# Nanobody variants against a helix-hairpin-helix protein

The target is a helix-hairpin-helix DNA-binding motif class 1 domain-containing protein from Gammaproteobacteria.

Target sequence: MKQLLTCLMFALSLVLAPTAWSADDSATPEAAQAQTIQVNINTADAKTLAEKLEGVGPSKAAAIIEYRDDHGAFRAPDDLIKVKGIGSATLKKNRDRIKV

Starting nanobody, numbered sequentially: QWQLVESGGGLVQAGGSLRLSCTASGFPVSTTAVGWYRQTAGNEREWVAFIGKKGGTNYADSVEGRFTISRDNAKNTVYLQMNSLKPEDTAVYYCAASRYLGVPLYPKMYWGQGTPVTVSS

Computed backbone of the complex, before any changes:
Amino acid sequence: MKQLLTCLMFALSLVLAPTAWSADDSATPEAAQAQTIQVNINTADAKTLAEKLEGVGPSKAAAIIEYRDDHGAFRAPDDLIKVKGIGSATLKKNRDRIKV
Amino acid sequence: QWQLVESGGGLVQAGGSLRLSCTASGFPVSTTAVGWYRQTAGNEREWVAFIGKKGGTNYADSVEGRFTISRDNAKNTVYLQMNSLKPEDTAVYYCAASRYLGVPLYPKMYWGQGTPVTVSS
Repeated sequence: MKQLLTCLMFALSLVLAPTAWSADDSATPEAAQAQTIQVNINTADAKTLAEKLEGVGPSKAAAIIEYRDDHGAFRAPDDLIKVKGIGSATLKKNRDRIKV
Repeated sequence: QWQLVESGGGLVQAGGSLRLSCTASGFPVSTTAVGWYRQTAGNEREWVAFIGKKGGTNYADSVEGRFTISRDNAKNTVYLQMNSLKPEDTAVYYCAASRYLGVPLYPKMYWGQGTPVTVSS
């Protein structure tokens, strides 16, 4: 596409500096950022798990680490349900934030 | 206090083998889960292998069938036997263990300082 939008830009430059829109802070939704910066439940420490996962405090974070220590690494994000104190609601909230 | 020291890294040709050692102080490896991780420049640490408190083992897909984790309780040491090494296995290798401090405290992870492994083609 040969810059058809460039013709619109020269018209806008007569009125306003267009730099404000290109310099806007990333309005990237948290979900999109979470998908690019997902938590690896096999390498994260307990504090990181609690910070990144909703509904996971010190007790549940420790339980995740204990499960990993007892059973080896998680094979899939959904295996987090096997951790004591982690139910379907907590898994559903965090499913798009978790990787293995 | 808890300490972990890795050793056994070095330069090896593709297809070769190395054995890494992780010697623990302040706790017994016989009842402590220990993991091996690796890190290339500019990237986050990647999990490689794990030996659980009861001796169960698990491996990342990229190393399964080539790497073997084991422990020697008498030497208080965890080993990573790395066979059929590839250039993509080039990294600094770390061992780690978690110390449980009781709820509401988070477990604390202890890391060694790392041992570099270079696999040349």

All complexes here are computed models, and the binding outcomes drawn from them are predictions rather than measurements.

## CDR2 and CDR3 along the target's acidic helix

What does Lys53→Arg in CDR2 do to the starting nanobody, our first reference?

Prediction: The mutant ranks higher and becomes the reference. Lysine only grazes target Asp69 and Asp70, whereas arginine forms a salt bridge with Asp70, rests against Asp69 and shares a backbone hydrogen bond with it. Its broad guanidinium group probably reaches this acidic pair more easily.

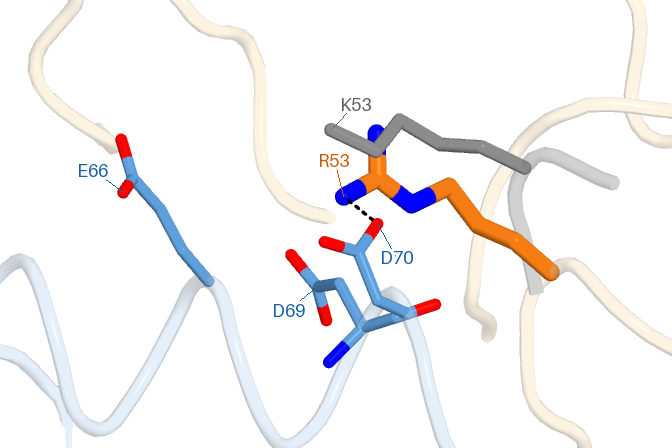
Lys53→Arg near target Glu66, Asp69 and Asp70, with the old side chain gray, the new one orange and target residues blue. Each close-up shows one of several predicted models, with close polar atoms joined by dashes; the discussion ignores those that don't recur across predictions.

What happens when Lys54→Asn is paired with Tyr100→Glu?

Prediction: Computed affinity decreases sharply, and no reliable pose emerges. In the reference, binder Lys54 skims target Asp70, while Tyr100 in CDR3 lies against target Glu66 and Asp69, hydrogen bonding to the latter. Both edits make the binder more negative beside an acidic surface, so either could contribute.

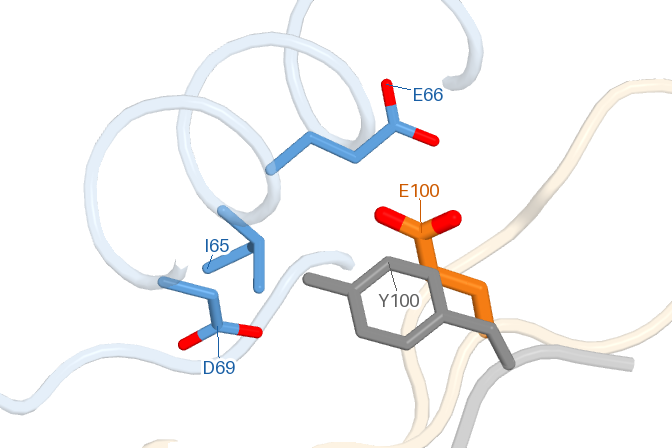
Tyr100→Glu, overlaid on the reference pose, with target Ile65, Glu66 and Asp69.

How does Ser98→Val in CDR3 fare?

Prediction: It ranks much lower. Serine makes only glancing contact with target Ile65 and Asp69, and the valine mutant cannot be placed with confidence. This spot may lack room for a branched side chain.

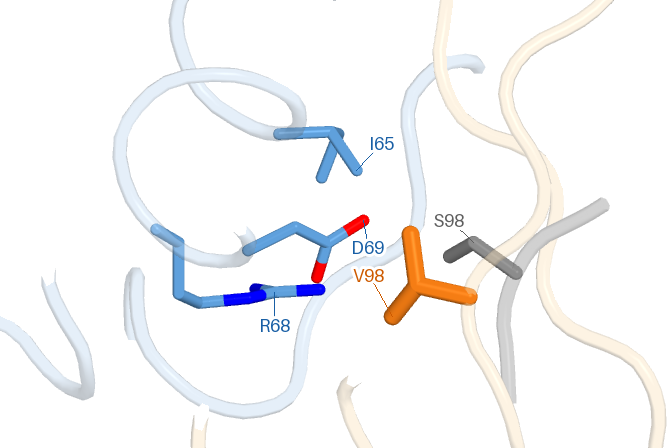
Ser98→Val, overlaid on the reference pose, with target Ile65, Arg68 and Asp69.

What follows from Phe50→His in CDR2?

Prediction: The ranking is essentially unchanged. Phenylalanine lies against target Arg68 and Gly72, and histidine against Asp69 and Gly72, suggesting that another flat ring can fill the role. Binder Glu44 also gains a salt bridge to target Lys99, but the reference keeps Phe50.

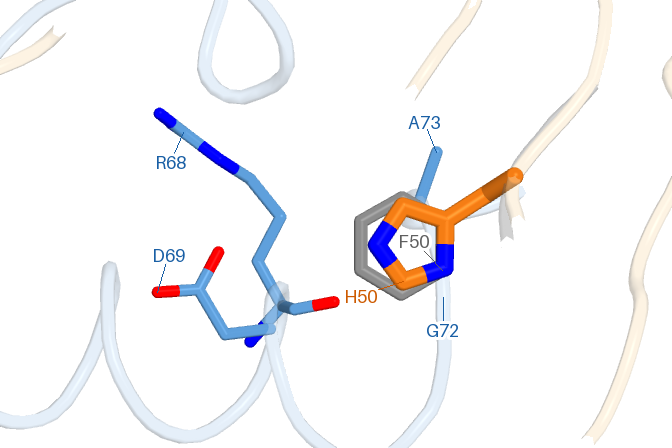
Phe50→His near target Arg68, Asp69 and Gly72, with the reference binder overlaid on the new pose.

How do Phe50→Tyr and Tyr100→Arg fare together?

Prediction: Modelled affinity decreases steeply, and the pose is uncertain. The edits alter one ring touching target Arg68 and Gly72 and remove another touching Glu66 and Asp69. Arginine might seem suited to those acids, but this pair alone cannot separate the two effects.

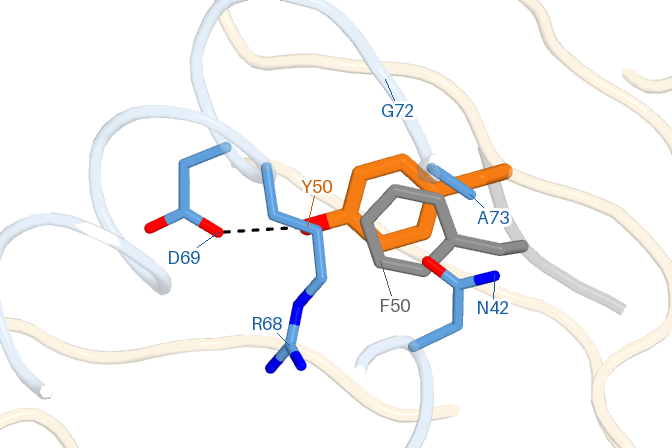
The Phe50→Tyr edit of this pair, beside target Arg68, Asp69, Gly72 and Ala73.

What does Tyr100→Lys do alone?

Prediction: The mutant ranks far lower, with no dependable pose. Tyrosine offers both a flat surface for target Glu66 and Asp69 and a hydrogen bond to Asp69. A flexible chain with a complementary charge apparently cannot replace that combination.

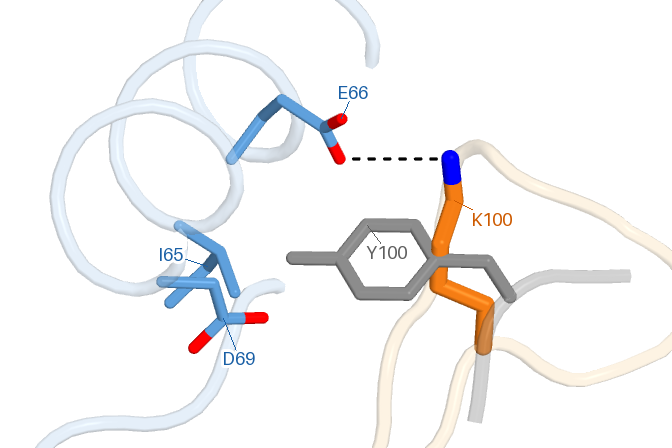
Tyr100→Lys beside target Ile65, Glu66 and Asp69.

## Around target Asp69 and the adjoining loop

What is the effect of Ala33→Val in CDR1?

Prediction: Expected affinity decreases greatly. Alanine's methyl group sits directly against target Asp69, while the mutant has no convincing placement. Valine's added bulk may crowd a residue that binder Arg53 and Tyr100 also engage.

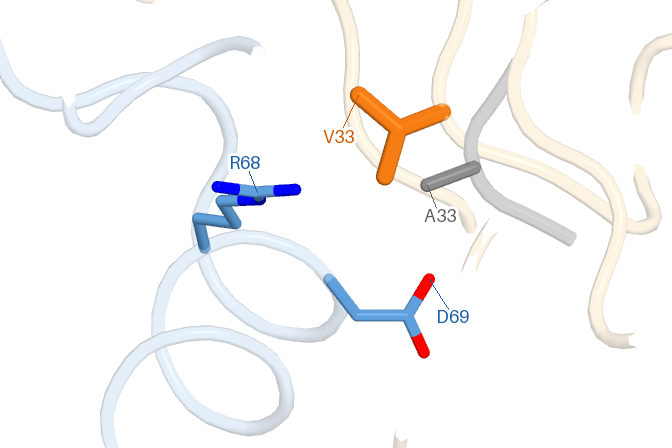
Ala33→Val beside target Arg68 and Asp69.

What about Ala33→Asn combined with Asn58→His?

Prediction: This pair ranks much lower, and its geometry is unresolved. In the reference, binder Ala33 meets target Asp69 and binder Asn58 meets target Ala73. Both replacements are larger, so crowding is plausible at either site.

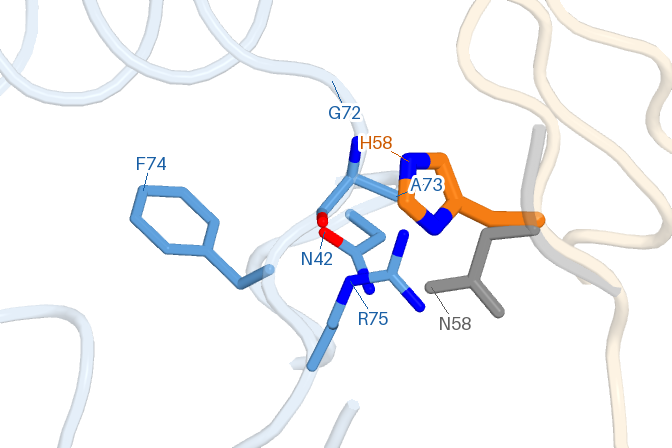
Asn58→His, overlaid on the reference pose, near target Gly72, Ala73, Phe74 and Arg75.

Where does a mutant carrying Phe50→Gln and Pro107→Asn rank?

Prediction: It ranks lower, without a trustworthy pose. Binder Phe50 normally covers target Arg68 and Gly72, and binder Pro107 covers target Ala62 and Ile65. Exchanging both rings for polar amides may sacrifice packing, though their separate costs are unknown.

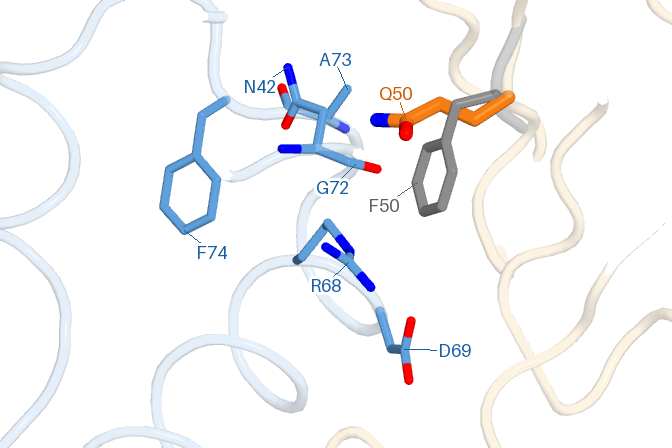
Phe50→Gln, overlaid on the reference pose, near target Arg68, Asp69, Gly72 and Ala73.

What does Phe50→Tyr do by itself?

Prediction: Computed affinity stays about level, and Phe50 remains. Tyrosine preserves the contacts with target Arg68 and Gly72 and adds packing and a hydrogen bond to Asp69. That bond may only repay the cost of removing water from the hydroxyl. The result points to Tyr100→Arg as the likely liability in the earlier pair.

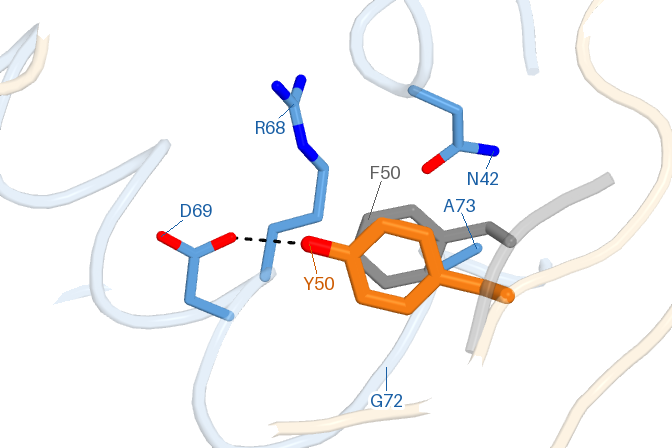
Phe50→Tyr alone, near target Arg68, Asp69, Gly72 and Ala73.

How does Gly52→Ala in CDR2 compare?

Prediction: Modelled affinity increases greatly, and Ala52 joins Arg53 in the reference. Glycine brushes only target Asp69, whereas alanine lightly touches the stretch from Asp69 to Gly72. Salt bridges also appear from binder Arg53 to target Asp69 and from binder Glu44 to target Lys99. The methyl group may fill a small gap or steady the loop.

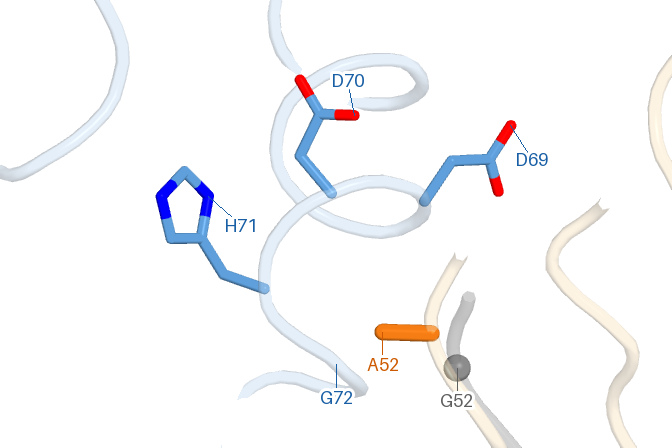
Gly52→Ala beside target Asp69, Asp70, His71 and Gly72.

What happens with Arg53→Ser?

Prediction: The mutant ranks far lower. Arginine's salt bridges to target Asp69 and Asp70 disappear, as does its backbone hydrogen bond, leaving serine scarcely in contact. Taken with the starting lysine, this suggests that reach and shape matter alongside positive charge.

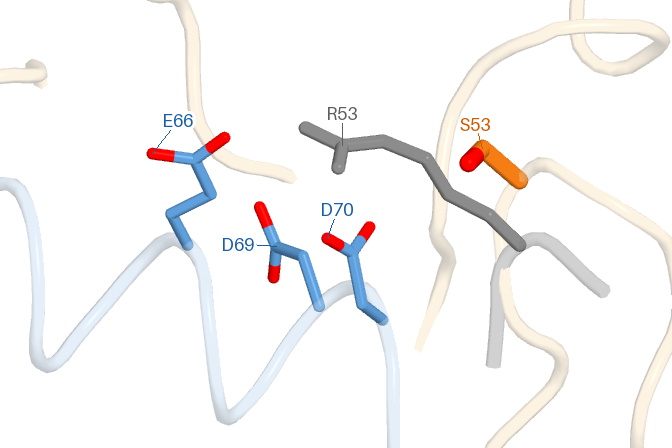
Arg53→Ser beside target Glu66, Asp69 and Asp70.

How does Asn58→Gln affect the design?

Prediction: Expected affinity decreases. Both amides touch target Gly72 and Ala73 and hydrogen bond to the Ala73 backbone, so local contacts do not explain the difference. Elsewhere, binder Trp47 loses contact with target Asn42 and binder Tyr59 loses its backbone bond to target Arg75, perhaps because the longer side chain shifts its neighbors.

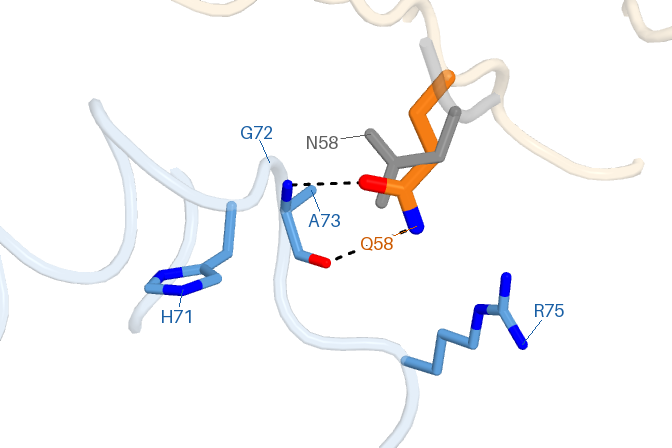
Asn58→Gln beside target His71, Gly72, Ala73 and Arg75.

And Asn58→Leu?

Prediction: It ranks much lower, with no settled pose. Leucine is close to asparagine in size, but its side chain cannot hydrogen bond to the backbone of target Ala73. The position seems to need both polarity and short length.

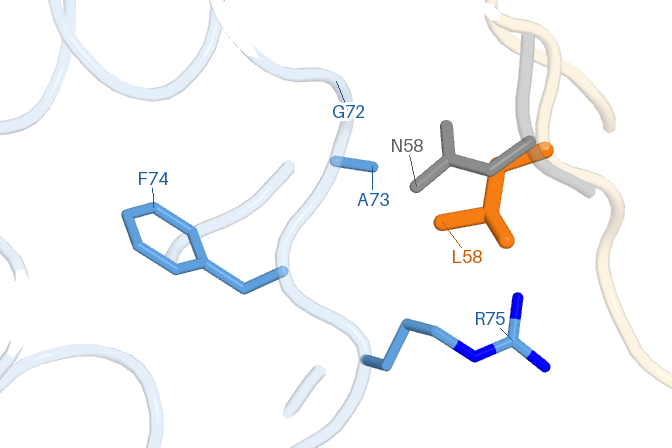
Asn58→Leu beside target Gly72, Ala73, Phe74 and Arg75.

## CDR3 and the flanks of the interface

What comes of Met109→Asn in CDR3?

Prediction: Computed affinity decreases markedly. Methionine lies against target Asp45, and the mutant yields no reliable complex. A short amide probably cannot supply the same packing surface, even beside a charged residue.

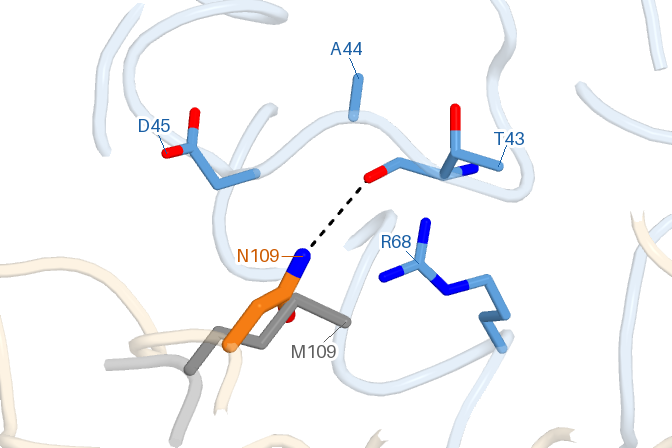
Met109→Asn beside target Thr43, Ala44, Asp45 and Arg68.

How do Leu101→Ser and Pro107→Val fare together?

Prediction: The mutant ranks far higher, and both edits enter the reference. Binder position 101 has no persistent target contact before or after. Proline touches target Ala46, Ala62 and Ile65; valine keeps the Ile65 contact and makes a backbone-to-backbone hydrogen bond with Ala46, plausibly using the NH that proline lacks.

Binder Pro104 and Leu105 also take over from Tyr106 against target Pro58, and binder Tyr100 gains a hydrogen bond to the backbone of target Ile65. The loop appears to resettle, but neither edit can be credited alone.

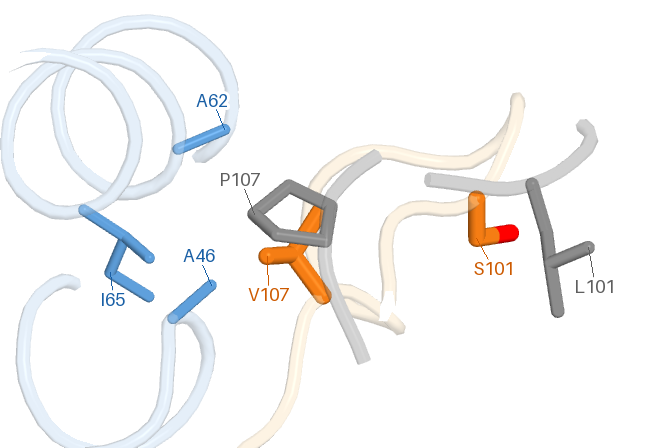
Pro107→Val and Leu101→Ser, with target Ala46, Ala62 and Ile65.

What does Leu105→Tyr do in this loop?

Prediction: Modelled affinity decreases sharply. Leucine rests on target Pro58, while tyrosine instead meets Ala62 and hydrogen bonds to Glu66. Binder Pro104 loses its target contact and Val107 its backbone bond, suggesting that the new interactions pull the loop out of position.

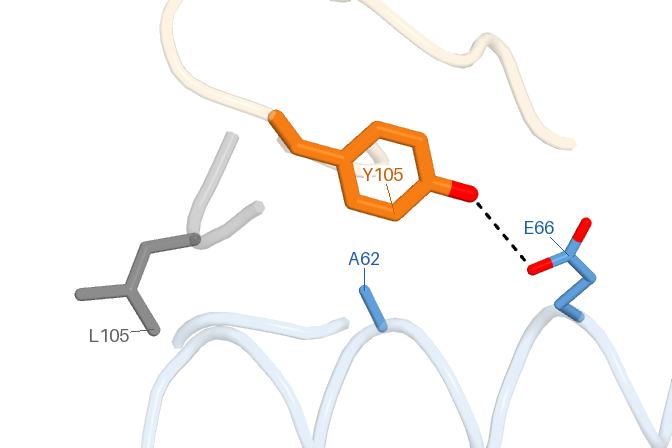
Leu105→Tyr near target Ala62 and Glu66, with the reference binder overlaid on the new pose.

Where does Tyr100→Asn with Leu105→Val rank?

Prediction: The pair ranks much lower. Tyrosine's hydrogen bonds to target Ile65 and Asp69 vanish, and asparagine hardly reaches Glu66. Valine likewise only grazes target Pro58. Both replacements may be too short, though their effects are not separated.

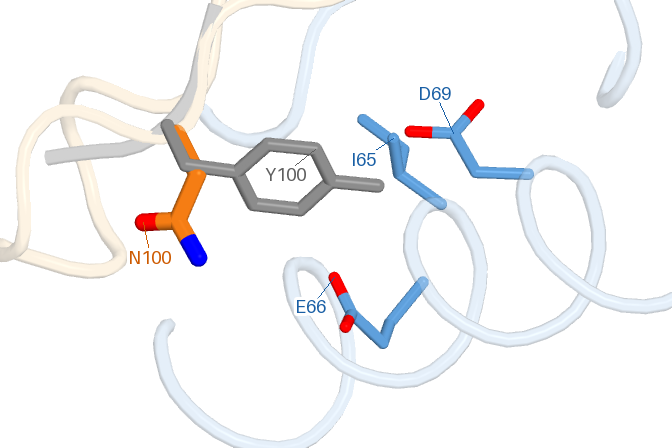
Tyr100→Asn beside target Ile65, Glu66 and Asp69.

What is the effect of Tyr59→Gln in CDR2?

Prediction: Expected affinity holds roughly steady, and the reference keeps Tyr59. Either residue hydrogen bonds to target Arg75 through its own backbone, which probably explains why the side chain matters little.

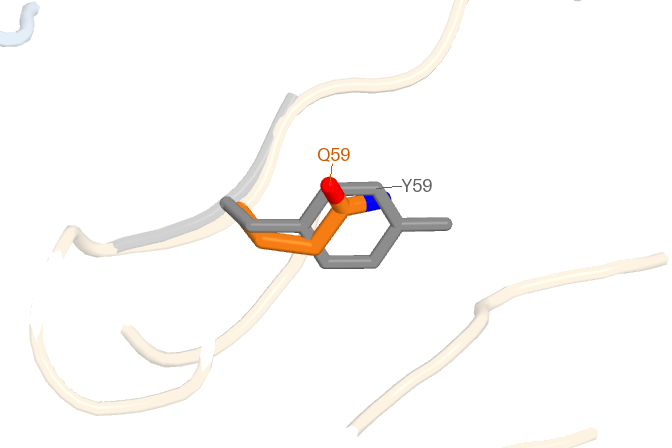
Tyr59→Gln, with no target residue close enough to be drawn.

## The whole interface

The best design carries Gly52→Ala, Lys53→Arg, Leu101→Ser and Pro107→Val. It ranks far higher than the start, and its interface is predicted with confidence.

Final sequence: QWQLVESGGGLVQAGGSLRLSCTASGFPVSTTAVGWYRQTAGNEREWVAFIARKGGTNYADSVEGRFTISRDNAKNTVYLQMNSLKPEDTAVYYCAASRYSGVPLYVKMYWGQGTPVTVSS

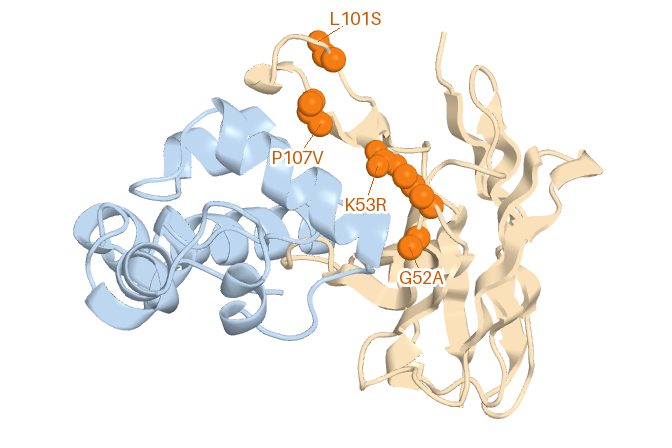
The final complex, with the target pale blue, the binder pale orange and side chains that differ from the start as orange spheres.

The predictions favor a binder that surrounds target Asp69 and its neighbors. That means arginine at binder position 53, tyrosine at 100, an aromatic ring at 50, and small side chains nearby: alanine at 33 and 52 and serine at 98.

On one flank, they favor the short amide of binder Asn58 against the backbone of target Ala73, with binder Asp61 and Glu64, both untested, pairing with target Arg75. On the other, they favor nonpolar packing from binder Leu105 and Met109, and Val107, introduced together with Ser101, bonding to the backbone of target Ala46.

They disfavor extra bulk at binder positions 33, 98 and 105, longer or nonpolar side chains at 58, short ones at 53 and 109, and trading Tyr100 for a charge of either sign.